# Minibinder variants against methylated-DNA--[protein]-cysteine S-methyltransferase

The target is methylated-DNA--[protein]-cysteine S-methyltransferase.

Target sequence: MSTNPDFFDRVYQVVEAIPHGRVTTYGHIARHLGLASSARTVGWALGSAGASHLPCHRVVNRFGALTGRMKFRTPFAMEESLRSEGVTFLDDGTVDLSLHLWDPGEPDG

Starting binder sequence: PPHLRAVNWMLATLARGGPEGFRRGLEHNIETLRQMIRWFQRWLRENPDDERAARGRAMLEMWQRMLEELKKQQ

In silico complex, binder last:
Amino acid sequence: MSTNPDFFDRVYQVVEAIPHGRVTTYGHIARHLGLASSARTVGWALGSAGASHLPCHRVVNRFGALTGRMKFRTPFAMEESLRSEGVTFLDDGTVDLSLHLWDPGEPDG
Amino acid sequence: PPHLRAVNWMLATLARGGPEGFRRGLEHNIETLRQMIRWFQRWLRENPDDERAARGRAMLEMWQRMLEELKKQQ
């Protein structure tokens, strides 16, 4: 299990790279950083103080659900940030991943 | 209805992980949903007059319905 500071810094670098108006998932980050990584471990890194300035609102679970919303100031803050960036939601409250999913291995242009 | 569509998609996705993957994934999603419901309920109690409280109650109701459907799969 990769829990050393280098792993956290690598997670932070990926999160910082998520484009405006796009989201990624804990699983996509974990896969990008290596087979030993896990979605849960990525969540731990994003819950730490080192992630406070990063666009963590752009990281959702594999179903597009905003499971990280409890780490923000209000229950609505995460959703409000995403909507302000043009992210659209399905009627069950999940992000439309077909339109907004970003894979960290995806080319910039 | 939206909550049933979400549940059905989740169950189909979890089934791709085989019987053990389904069981573990279902347990994880139930626990996550319970945590979100408890957090939201607390916020609503502490913020009864917030202009978003009505929307928050609707979201909570949908999550509670989803939780009941997921528990039927255990």

Every structure and every effect on binding described here is a computed prediction rather than a measurement.

## The faces around target Phe63 and Phe76

With M10R, the binder is predicted to hold the target about as firmly as before. Both methionine and arginine lie against target Phe63, so arginine's hydrocarbon stem may be an adequate substitute. The starting design remains the parent sequence, which changes only when a variant improves on it.

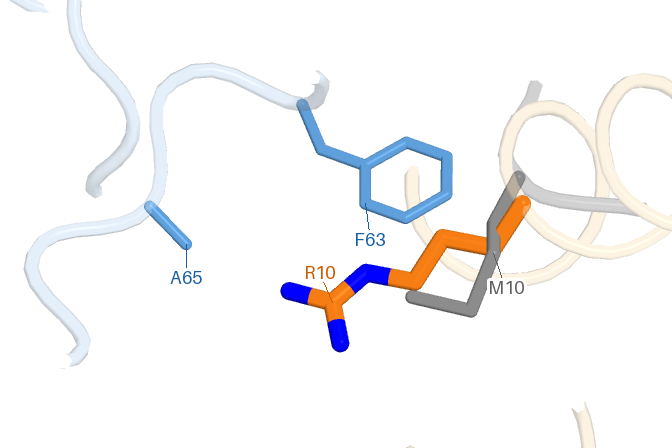
M10R beside target Phe63 and Ala65, with the old side chain gray, the new one orange and target residues blue. Dashes in these pictures mark polar contacts in a single prediction; a bond that most other predictions lack is treated as absent in the text.

For F40Y, the predicted change in binding is a large decrease. Phe40, on binder helix 2, nestles against target Arg69, Pro75 and Phe76. The variant has no reliable modelled pose, but the added hydroxyl may lack room or a hydrogen-bond partner.

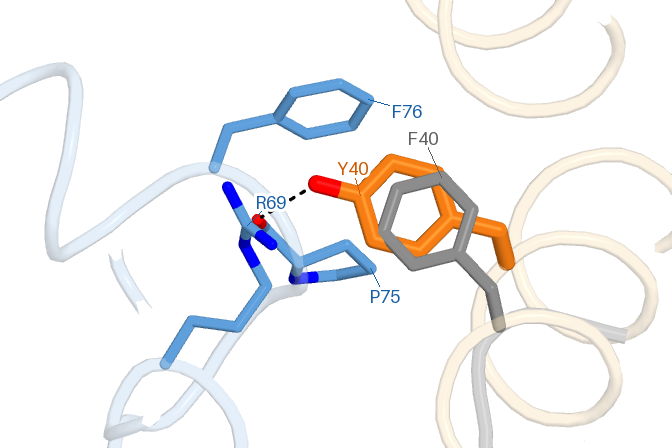
F40Y with target Arg69, Pro75 and Phe76.

The bottom line on W9V/R52E is much poorer predicted binding. In the parent sequence, Trp9 rests on target Phe63, while Arg52 contacts target Phe76 and forms a salt bridge with Glu80. The variant's placement is uncertain, and either lost aromatic surface or charge repulsion could contribute.

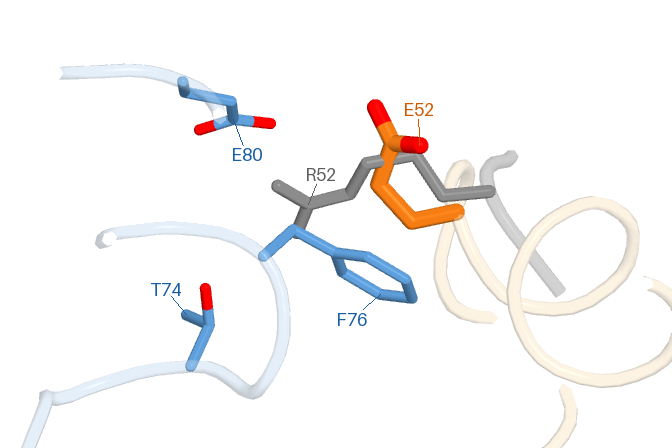
R52E with target Thr74, Phe76 and Glu80.

W43I/W63R is judged strongly destabilizing for the modelled complex. Binder Trp43 covers target Pro75 and Phe76, and binder Trp63 lies against target Arg69. Replacing both broad rings leaves no dependable pose, and their separate costs are unknown.

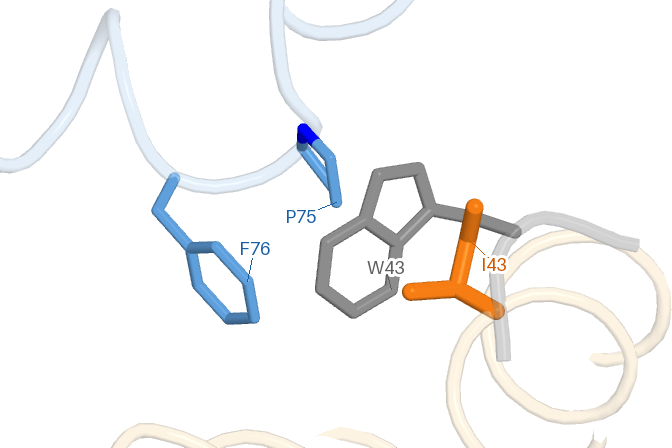
W43I with target Pro75 and Phe76.

With L14D/M59S, the binder is expected to hold less firmly. In the parent sequence, Leu14 contacts target Phe63, and Met59 only grazes target Arg69, Phe76 and Glu79. The variant cannot be placed reliably, though trading two hydrophobic side chains for polar ones plausibly weakens packing.

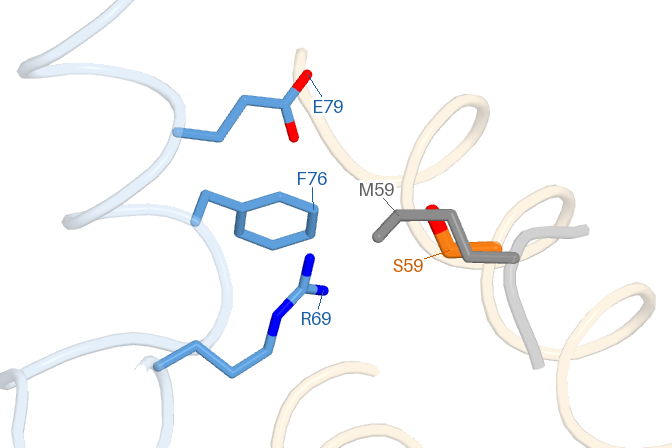
M59S with target Arg69, Phe76 and Glu79.

For L14V/W43L, computed binding falls steeply. Both mutations keep hydrophobic character but shorten the reach toward target Phe63 and the Pro75/Phe76 patch, respectively. No trustworthy pose emerges, so a need for larger side chains is only an inference.

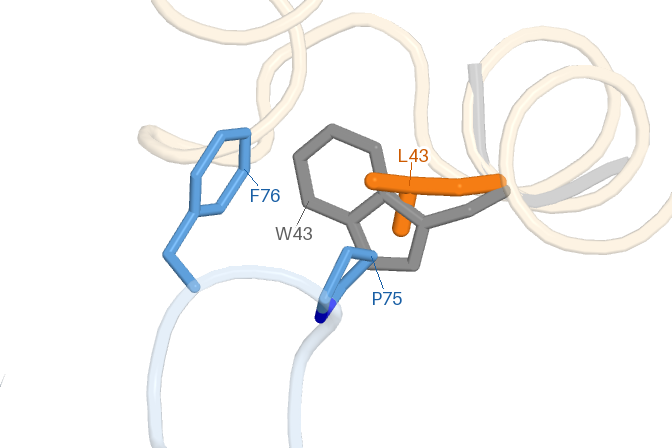
W43L laid onto the parent sequence's pose, with target Pro75 and Phe76.

G56V comes out with much poorer predicted binding. Gly56, on binder helix 3, just brushes target Phe76. The variant's pose is unresolved, but a branched side chain probably takes up space that the target ring needs.

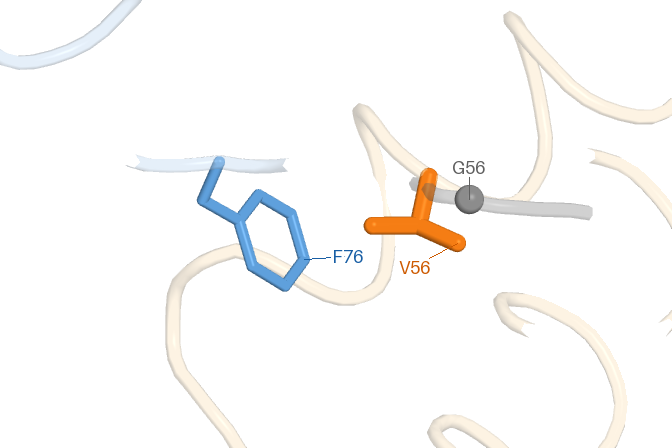
G56V with target Phe76.

## Binder position 9 and the aromatics of helix 2

The verdict on W9R is that it stabilizes the modelled complex. Where tryptophan simply leans on target Phe63, arginine hydrogen-bonds to that residue's backbone and forms a salt bridge with target Asp92. Its long, positive side chain appears well suited to linking these two target loops. This variant becomes the parent sequence.

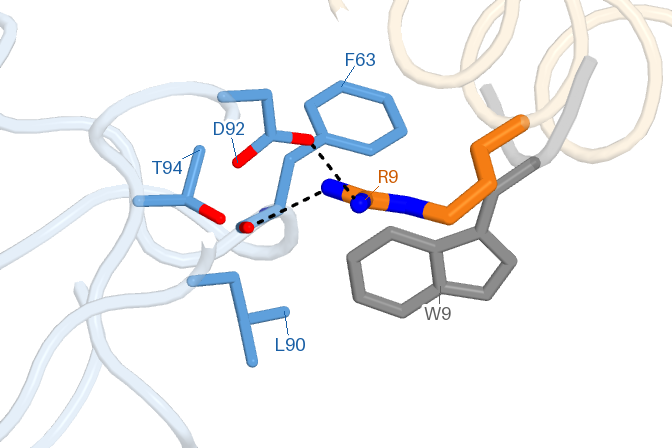
W9R with target Phe63, Leu90, Asp92 and Thr94.

With R9I/F40H, the predicted hold is far weaker. Binder Ile9 loses both polar links and finds no lasting contact. Binder His40 still meets target Pro75 and Phe76, but with a smaller, more polar ring. Elsewhere, binder Met36 leaves target Thr67, while binder Arg55 gains a salt bridge to target Glu80. Either mutation could account for the decline.

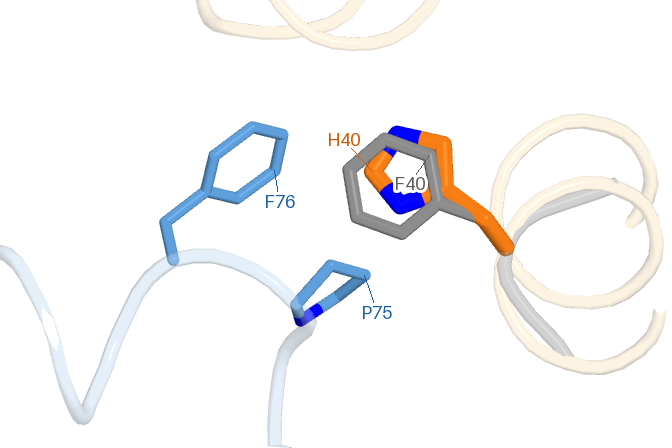
F40H with target Pro75 and Phe76.

For R9L/W39A, predicted binding shows essentially no change. Binder Leu9 has no stable partner, and Ala39 keeps only target Met70 from tryptophan's contacts with Arg69, Met70, Thr74 and Pro75. Target Met70 also gains binder Phe40 while losing binder Gln35 and Met36. Removing the bulky tryptophan may offset the loss of arginine, but the contacts do not establish this. Neither mutation is kept.

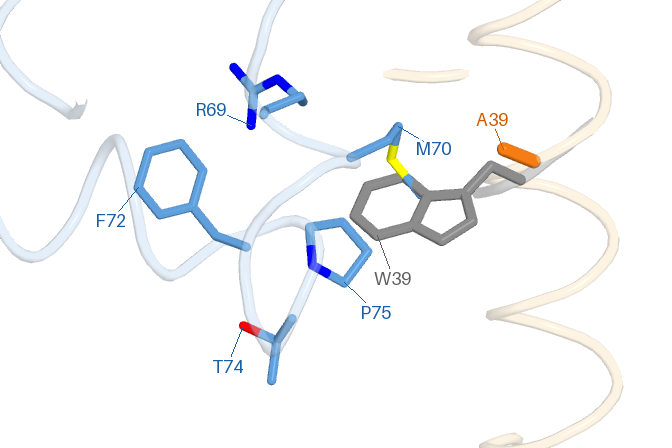
W39A with target Arg69, Met70, Phe72, Thr74 and Pro75.

## Around target Glu80, Met70 and the Asp91/Asp92 loop

The bottom line on R52M is poorer predicted binding. Methionine preserves the contact with target Phe76 but cannot pair with Glu80, which suggests that the charge matters. Binder Phe40 picks up target Arg69, binder Pro2 loses target Asp92, and binder Arg55 comes near the like charge of target Arg83.

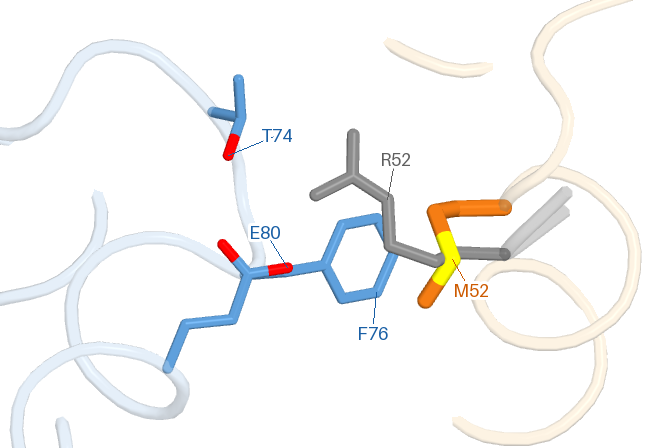
R52M with target Thr74, Phe76 and Glu80.

M36V is judged destabilizing for modelled binding. Methionine on binder helix 2 spans target Thr67 and Met70, whereas valine scarcely reaches Met70 and is probably too short. Binder Pro2 also loses contact with target Asp92.

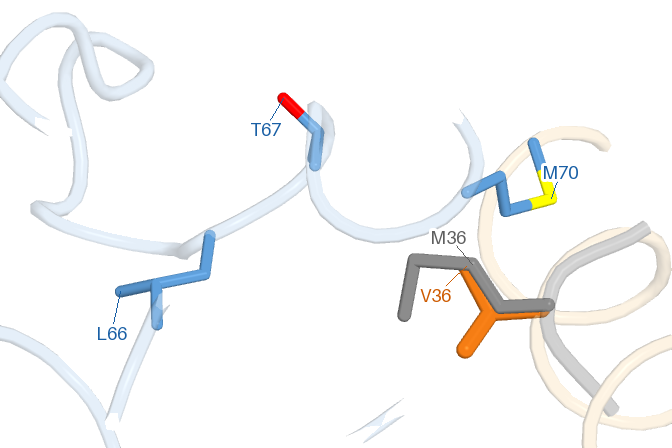
M36V with target Leu66, Thr67 and Met70.

With P2Y, the binder is predicted to grip less firmly. Proline at the start of helix 1 fits against target Asp91 and Asp92, while tyrosine keeps only Asp91, so the compact ring may suit this loop better. Binder Arg55 again approaches target Arg83.

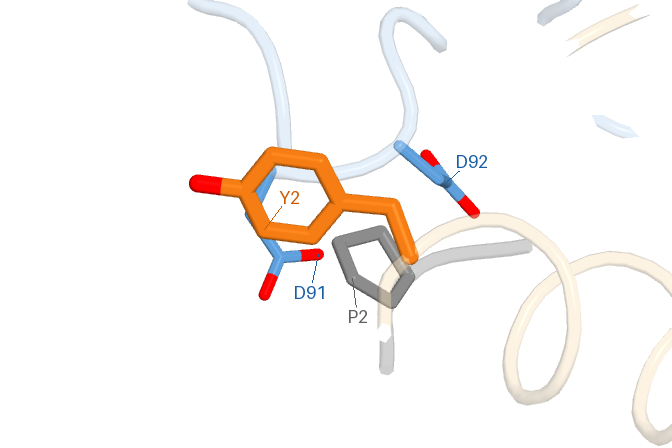
P2Y with target Asp91 and Asp92.

For P2D/M36L, computed binding decreases. Binder Asp2 loses target Asp92 and sets a negative charge against Asp91. Binder Leu36 contacts target Arg69 in place of Thr67 and Met70, and binder Arg9 loses its hydrogen bond to target Phe63. Repulsion and altered packing may both contribute.

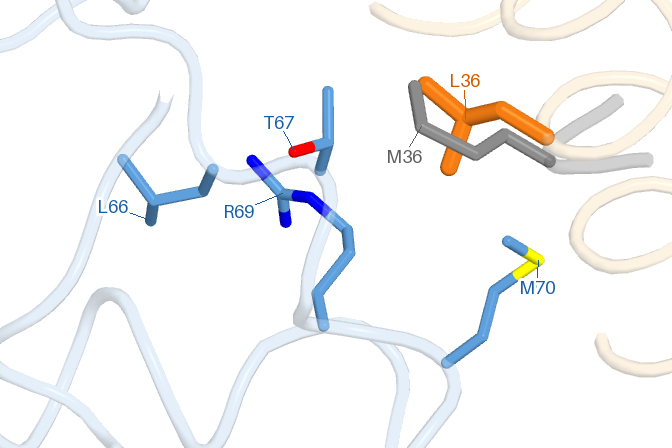
M36L with target Leu66, Thr67, Arg69 and Met70.

R52Q comes out with poorer predicted binding. Glutamine stays against target Phe76 but lacks the Glu80 salt bridge, so polarity alone seems no substitute for charge. Binder Gln35 and Trp39 also lose their contacts with target Met70 and Thr74, respectively.

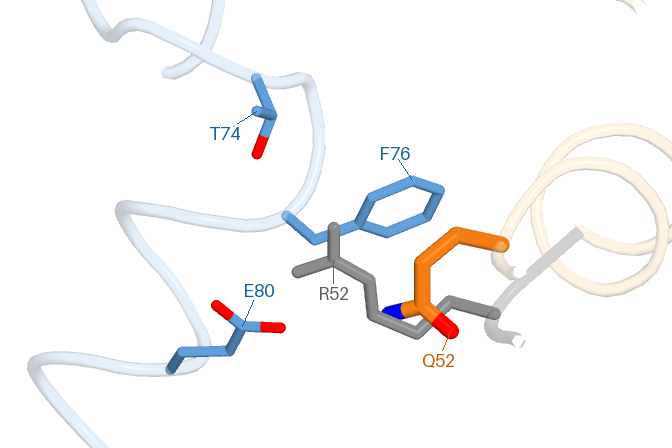
R52Q with target Thr74, Phe76 and Glu80.

The verdict on R52E alone is that it strongly destabilizes the modelled complex. Glutamate still touches target Phe76 but now faces Glu80 with a like charge. The series fits an electrostatic explanation: neutralizing binder position 52 is costly, and reversing its charge costs more.

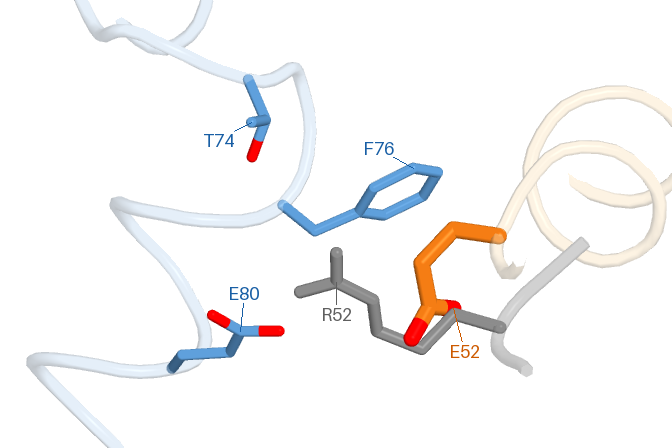
R52E with target Thr74, Phe76 and Glu80.

With M62V, the expected hold on the target is weaker. Met62 on binder helix 3 reaches target Asp92, whereas valine makes no persistent contact. Binder Arg9 also loses its hydrogen bond to target Phe63, so the methionine may help organize this corner of the interface.

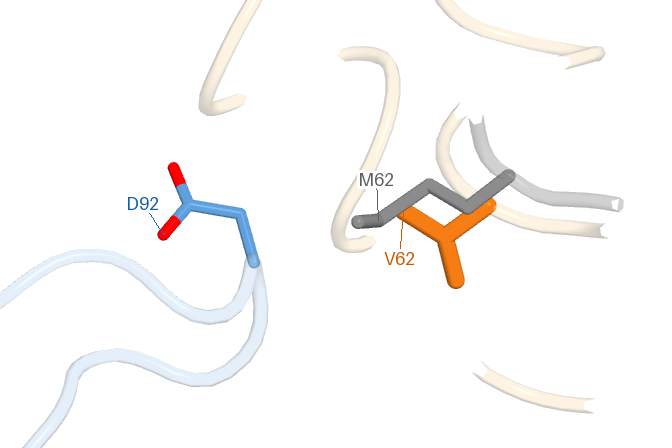
M62V with target Asp92.

## The contacts at target Phe63 and Met70

For T13I/W39Q, predicted binding increases. Binder Thr13 touches target Arg62 and Phe63, while Ile13 contacts only Phe63, which binder Asn29 now meets too. Binder Gln39 retains target Met70 but gives up Arg69, Thr74 and Pro75. Binder Pro2 loses target Asp92, and binder Gln35 and Met36 leave target Met70.

Isoleucine may be a better hydrophobic partner for the target ring, and glutamine may relieve crowding. However, the contacts do not clearly explain the gain, and neither mutation is tested alone. Both are carried forward.

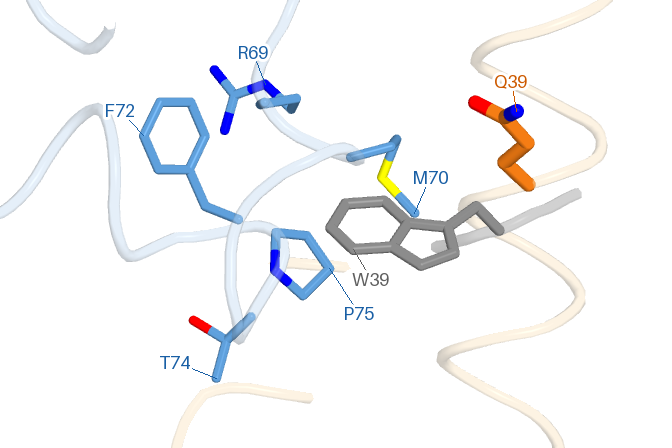
W39Q with target Arg69, Met70, Phe72, Thr74 and Pro75.

## The whole interface

The best design is W9R/T13I/W39Q. Its interface is modelled with confidence, and its predicted binding is far better than that of the starting design.

Final binder sequence: PPHLRAVNRMLAILARGGPEGFRRGLEHNIETLRQMIRQFQRWLRENPDDERAARGRAMLEMWQRMLEELKKQQ

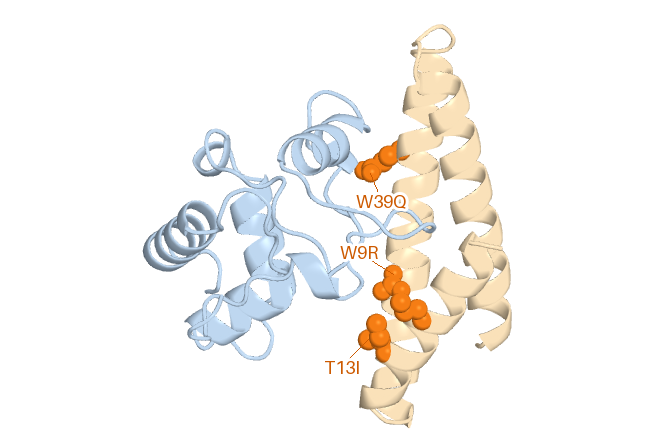
The final complex, with the target pale blue, the binder pale orange and the side chains changed by W9R/T13I/W39Q as orange spheres.

The predictions favor positive side chains opposite the target's acidic residues. On binder helix 1, Arg5 pairs with target Asp91, and Arg9 pairs with target Asp92 while hydrogen-bonding to Thr94 and the Phe63 backbone. On binder helix 3, Arg52 and Arg55 pair with target Glu80 and Glu79. Single mutations support arginine at positions 9 and 52, although R9L is tolerated alongside W39A.

They also favor hydrophobic cover for the target's two phenylalanines at this site: binder Met10, Ile13 and Leu14 around target Phe63, and binder Phe40, Trp43 and Met59 around target Phe76. On the binder, position 10 accepts arginine and position 39 need not be aromatic, while proline at 2, glycine at 56 and methionine at 36 and 62 are preferred over the alternatives tried.

The binder changes that the predictions discourage are a neutral or acidic residue at 52, a hydroxyl on Phe40, tyrosine at 2, and valine at 36, 56 or 62. Shrinking Leu14, Trp43 or Trp63, or placing an acid at position 2, also looks risky, though that evidence comes only from paired mutations.